The target is N(4)-acetylcytidine amidohydrolase from Haemophilus influenzae. The site combines hydrophobic side chains on helices with neighbouring strands and loops rich in aromatic and acidic residues.

Target sequence: MQPNDITFYQRFEADILAGRKTITIRDKSESYFKAGDILRVGRFEDNQYFCTIEVLSVSPITLDELTEQHAKQENMGLAELREVIKTIYPNESEFWVIEIRLVN

The starting binder, a helical 90-residue minibinder: SDEEKVEELERFLERVRRNGVSREEAREFFAGMMEGLDDALLEEMERRADRIEDPGLRRLFRQVVRRMRAYRDNFEEFIDAFFVVLEYNL

Here is the predicted structure of the unmutated complex.
């Protein structure tokens, strides 16, 4: 059985499978993916595989550069997205937008 | 020993990411874990994170160790930060 490459919290599983969440924003330690990578996805809570995704792009970004489109792709409001990122990464100034799509 | 503490941290985080944890239980665990916390133990924990194959557990472990380092002298602030790390992701 192949290991998973990335995880998402279980509460995001439905959004990913429905195409409502098409990006994830991560810090440098998870910025090593590249366009074209095919990733096995597990649930954060138990590492249970639930889908396969393709990485479409990996792009650096700062909080000030976040847009309504990024918020839409994260399936949340822009003010909420900024607060969540500050909460998760309080001492970071640079992030990476990883755009994904499901592999059928 | 330092190795025992590193293994205990990993097992604790593996259990709580699956099952959750009360604030009181987390406080009890981390009071013991952070007692006498020094740079050598933190460095060992950081090395351990790099060897964790489970990507979610690796991220969680790394983020928790970062907060242990940042808040080593501010226990209640560490506990607040721990629940943020456990609860929030994108």
């Amino acid at each position: 059985m192949q290991p998973n490459d990335i995880t998402f919290y279980q509460r995001f599983e439905a959004d990913i499978l429905a195409g409502r969440k098409t990006i994830t924003i991560r810090d440098k330690s998870e910025s090593y993916f590249k366009a074209g990578d095919i990733l096995r996805v597990g649930r954060f809570e138990d590492n249970q595989y639930f889908c396969t995704i393709e990485v479409l792009s990996v792009s650096p970004i700062t909080l000030d550069e976040l847009t309504e489109q990024h918020a839409k792709q994260e399936n949340m409001g822009l003010a909420e997205l900024r607060e969540v990122i500050k909460t998760i990464y309080p001492n970071e100034s640079e992030f990476w937008v990883i755009e994904i799509r499901l592999v059928n | 020993s330092d190795e025992e503490k590193v293994e205990e941290l990993e097992r604790f985080l593996e259990r709580v990411r699956r099952n959750g944890v009360s604030r009181e239980e987390a406080r009890e665990f981390f009071a013991g874990m952070m007692e006498g916390l020094d740079d050598a133990l933190l460095e060992e924990m950081e090395r351990r994170a790099d060897r964790i194959e489970d990507p979610g557990l690796r991220r969680l472990f790394r983020q928790v160790v970062r907060r242990m380092r940042a808040y080593r002298d501010n226990f209640e602030e560490f506990i607040d930060a721990f629940f943020v790390v456990l609860e929030y992701n994108l």

Every structure and change in binding here is a computed estimate, not a measurement. Mutations are always in the binder, and each mutant is built from and compared with the best design so far, called the reference.

## Mutant 1

What happens on changing Arg67 to Ile, in helix 4?

Result: The mutant is predicted to bind more tightly and becomes the reference. Arginine hydrogen-bonds to the backbone of target Ile88; isoleucine gives up that bond but still rests against target Pro90. A compact hydrophobic side chain probably suits this nonpolar patch.

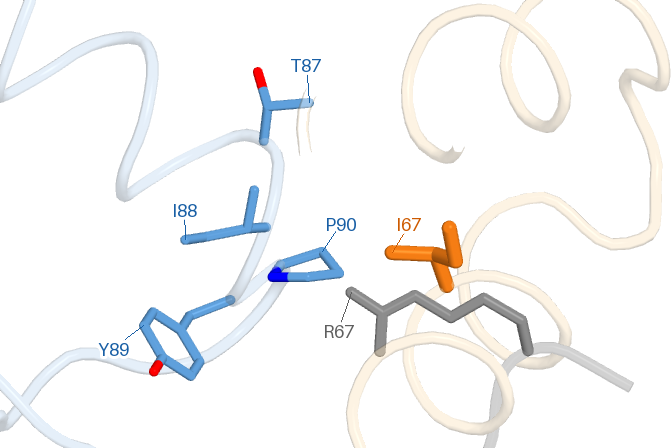
Arg67 to Ile near target Ile88 and Pro90, with the old side chain gray, the new one orange and target residues blue. In every panel, a dashed line is a polar contact in that particular model; a bond that most other predictions lack is treated as absent in the text.

## Mutant 2

What about Val85 to Leu with Asn89 to Gly, near the C-terminus?

Result: Predicted binding is far tighter, and both mutations carry forward. Leucine keeps valine's backbone hydrogen bond to target Tyr9 and its contact with target Ile88. Glycine largely abandons asparagine's packing against that tyrosine, while binder Tyr88 gains a backbone bond to target Arg11. The tail may settle better, but either mutation could be responsible.

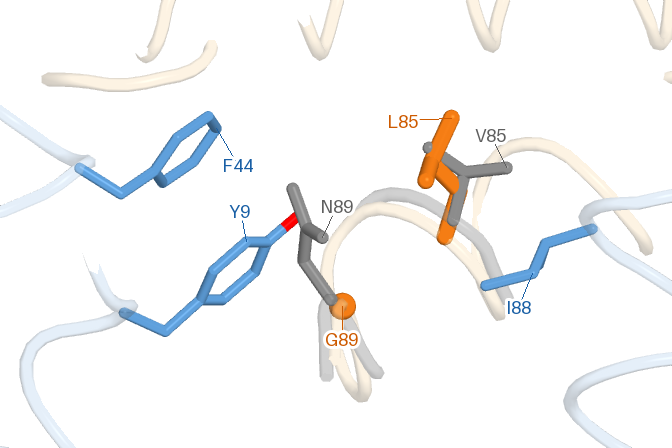
Val85 to Leu and Asn89 to Gly, with target Tyr9, Phe44 and Ile88.

## Mutant 3

How does helix 4 take Pro55 to Val and Arg66 to Gly?

Result: Predicted binding is about the same, so the reference stays. Valine keeps proline's contacts with target Asp5 and Ile6 but loses Thr7. Glycine trades salt bridges with target Asp27 and Glu92 for a backbone hydrogen bond to Asn91, suggesting those bridges are dispensable.

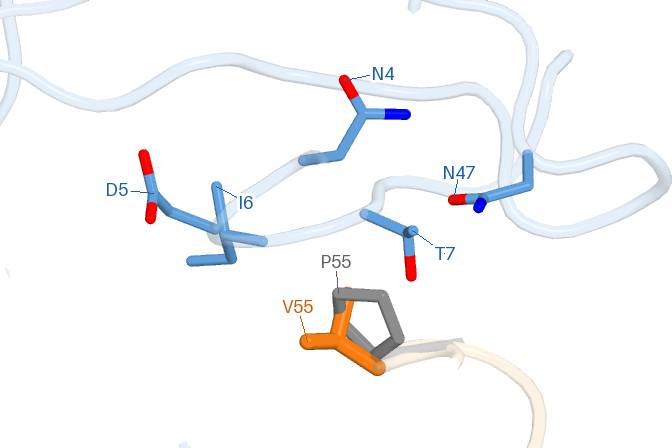
Pro55 to Val beside target Asp5, Ile6 and Thr7.

## Mutant 4

Does Asp54 to Asn, removing a loop's negative charge, matter?

Result: This mutant is predicted to bind slightly more weakly and is set aside. Aspartate lies against target Asn47, whereas asparagine only grazes it, and binder Pro55 loses target Ile6. This small loosening may explain the difference.

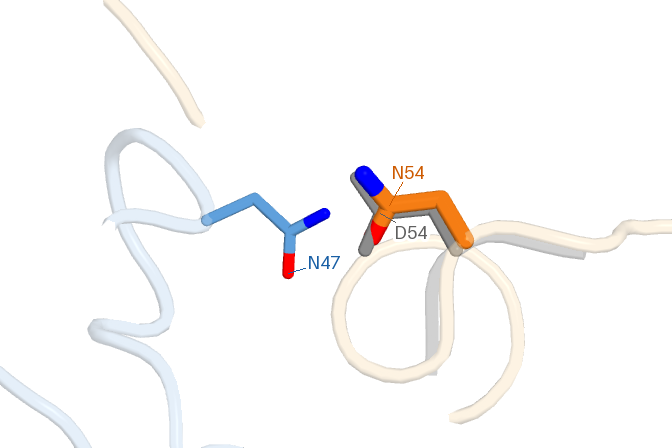
Asp54 to Asn beside target Asn47.

## Mutant 5

What follows from Asp2 to Asn, Val6 to Ala, Leu60 to Phe and Arg66 to Gly?

Result: The combination is predicted to bind more weakly and is dropped. Binder positions 2 and 6 make no lasting target contact, phenylalanine meets target Phe44 as leucine does, and Gly66 again swaps salt bridges for a backbone bond. The contacts single out no cause.

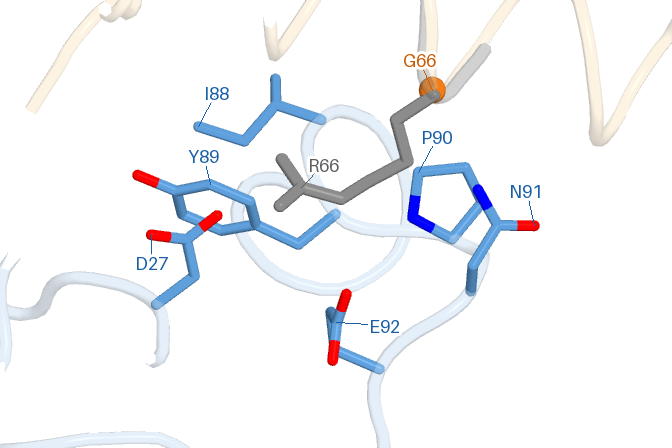
Arg66 to Gly, with target Asp27, Asn91 and Glu92.

## Mutant 6

How about Pro55 to Ser, Ile67 to Ser, Gly89 to Tyr and Leu90 to Ile?

Result: The reference stands, as predicted binding is far weaker. The serines surrender packing against target Asp5 to Thr7 and against Ile88 and Pro90, plausibly the main cost. The new tyrosine meets target Tyr9 and hydrogen-bonds to Arg26, while binder Ile90 preserves leucine's contacts.

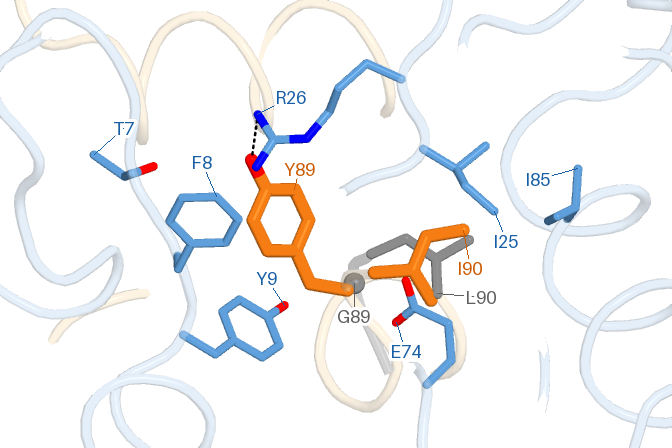
Gly89 to Tyr and Leu90 to Ile, with target Tyr9, Arg26, Glu74 and Ile85.

## Mutant 7

What do Asp54 to Asn, Pro55 to Val, Ala70 to Gly and Phe78 to Val do together?

Result: The design is predicted to bind more weakly and is not kept. Binder positions 67 and 70 lose their packing against target Pro90, and contacts at 54 and 55 thin out. Binder Phe78 has no steady target contact, so shrinking it might disturb the binder's own fold.

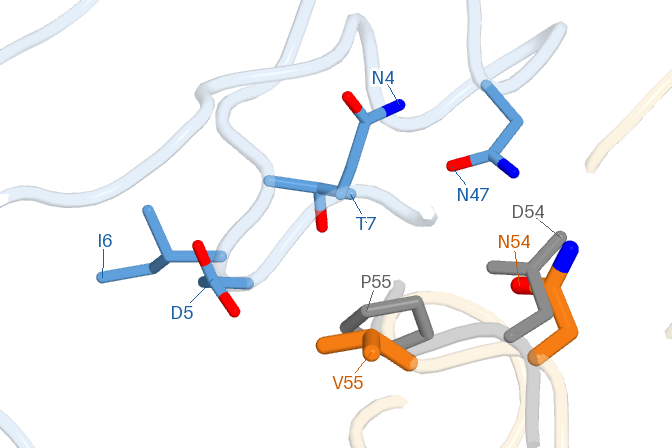
Asp54 to Asn and Pro55 to Val near target Asp5 and Asn47.

## Mutant 8

Where do Arg17 to Lys, Arg62 to Asn, Ala70 to Thr and Val84 to Met lead?

Result: Modelled binding is much weaker, and none is retained. Lysine still bonds to target Phe44's backbone, but asparagine nearly loses target Ser29. Threonine exchanges packing against target Pro90 for a hydrogen bond to Asn91. Methionine keeps target Thr87 while losing target Val84 and Ile88. Lost packing may outweigh the added polar contacts.

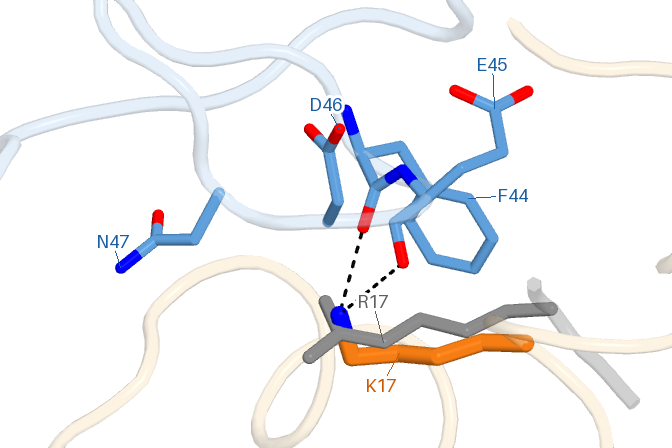
Arg17 to Lys beside target Phe44 and Glu45.

## Mutant 9

What comes of Asp54 to Thr, Arg58 to Tyr, Gln63 to Val and Glu87 to Gly?

Result: This mutant is predicted to bind far more weakly, leaving the reference in place. Valine cannot make glutamine's hydrogen bond to target Tyr89, threonine scarcely reaches target Asn47, and binder Pro55 loses its packing. Binder Tyr58 adds little contact, and Gly87's backbone bond to target Arg11 apparently cannot compensate.

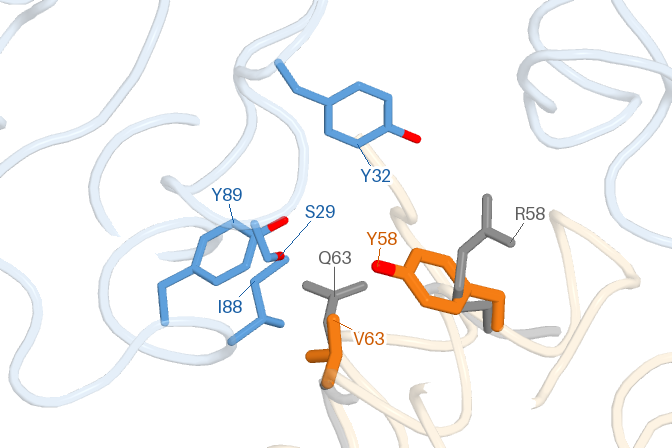
Arg58 to Tyr and Gln63 to Val, with target Ser29, Tyr32, Ile88 and Tyr89.

## Mutant 10

What should we expect from Arg23 to Glu, Pro55 to Val, Arg66 to Gly and Ala70 to Gly?

Result: Predicted to bind slightly more tightly, this mutant becomes the reference. Valine gains target Asn4 in place of Thr7, binder Gly66 bonds to target Asn91, and binder Gly70 only brushes target Pro90. The mutations at 55 and 66 are neutral as a pair, and position 23 has no steady target contact, so the contacts leave the gain unexplained.

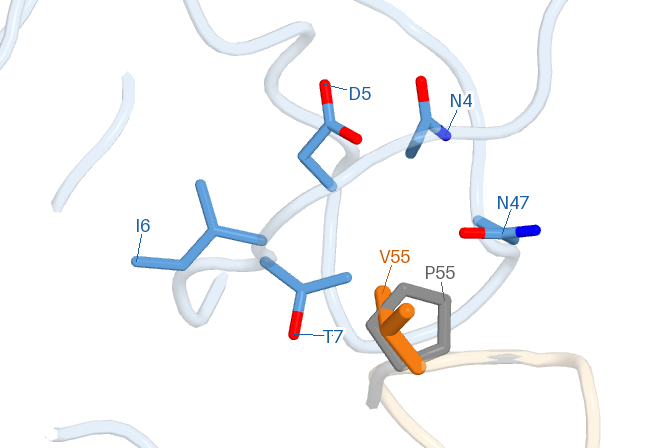
Pro55 to Val beside target Asn4, Asp5 and Ile6.

## Mutant 11

How does Glu8 to Ala fare alongside Asp54 to Asn?

Result: Predicted binding is essentially unchanged, and neither is adopted. Binder position 8 lies outside the interface. Asparagine again loosens the contact with target Asn47, here without evident cost.

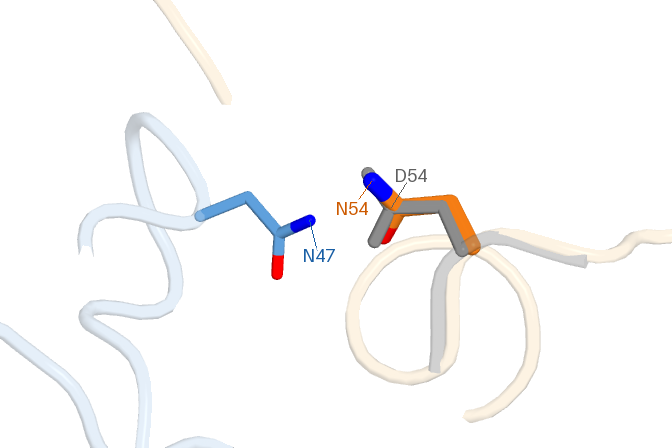
Asp54 to Asn, with target Asn47.

## Mutant 12

And Asp54 to Asn with Leu60 to Phe?

Result: Computed binding stays about level, so the reference holds. Asparagine again skims target Asn47. Leucine and phenylalanine both lie against target Phe44, and the ring brings no apparent advantage.

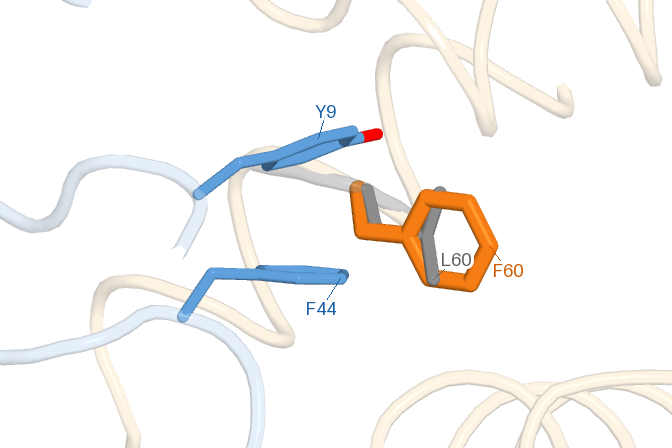
Leu60 to Phe, with target Tyr9 and Phe44.

## Mutant 13

How does helix 5 respond to Leu85 to His and Leu86 to Trp?

Result: The mutant is predicted to bind far more weakly and is discarded. Histidine keeps leucine's contacts and even adds a hydrogen bond to target Tyr9, which position 86 hardly touches before or after. Partly burying a polar ring or accommodating bulky tryptophan may be costly, but the contacts do not settle it.

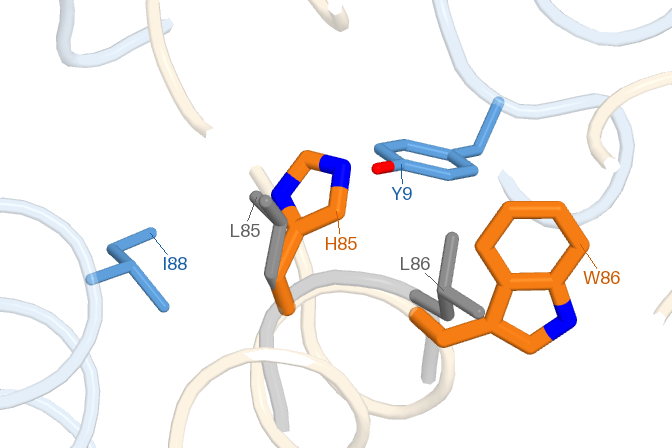
Leu85 to His and Leu86 to Trp near target Tyr9 and Ile88.

## Mutant 14

What happens with Arg18 to Lys, Arg59 to His, Arg69 to Asn and Leu86 to Trp?

Result: Predicted binding weakens greatly, and the reference remains. Binder Arg59 forms a salt bridge with target Glu30 and lies along target Arg26 despite their like charges; histidine offers only a hydrogen bond to Glu30. The other mutated positions remain peripheral. The lost bridge may matter, though Trp86, shared with the previous mutant, is also suspect.

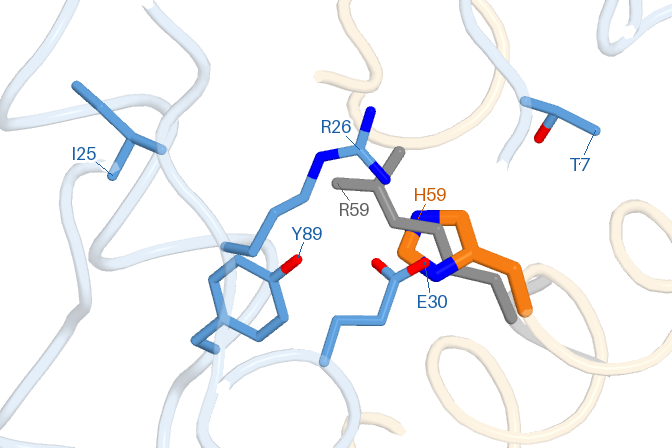
Arg59 to His beside target Arg26 and Glu30.

## What the target wants

The best design is mutant 10, predicted to bind far more tightly than the start. It carries Glu23, Val55, Gly66, Ile67, Gly70, Leu85 and Gly89.

Final sequence: SDEEKVEELERFLERVRRNGVSEEEAREFFAGMMEGLDDALLEEMERRADRIEDVGLRRLFRQVVGIMRGYRDNFEEFIDAFFVLLEYGL

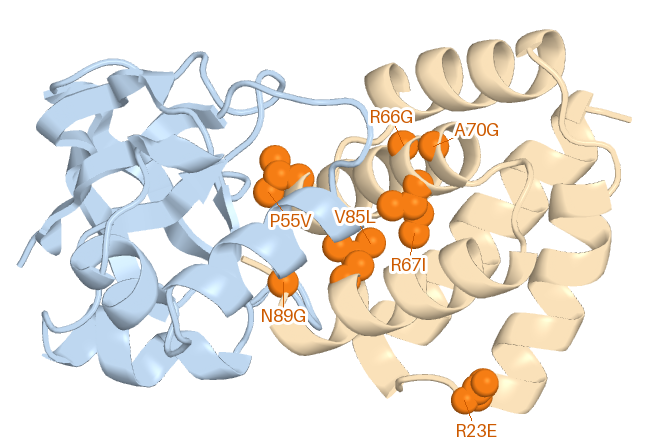
The final complex, with the target pale blue, the binder pale orange and side chains that differ from the start as orange spheres.

The predictions favor aliphatic side chains at binder positions 67, 84 and 85, gathered around target Ile88 and Pro90. Only Ile67's benefit is isolated; the largest gain comes from Leu85 and Gly89 together, with backbone bonds to target Tyr9 and Arg11. Proline or valine suits binder position 55, and leucine suffices at 60.

Around this packing, the favored designs keep binder Arg59 for target Glu30, Gln63 for target Tyr89, Arg17 for target Phe44's backbone and, marginally, Asp54 for target Asn47. The salt bridges of binder Arg66 appear optional.

The predictions disfavor combinations that put serine at binder positions 55 and 67, valine at 63, methionine at 84, histidine at 59 or 85, or tryptophan at 86, although none of these is tested alone.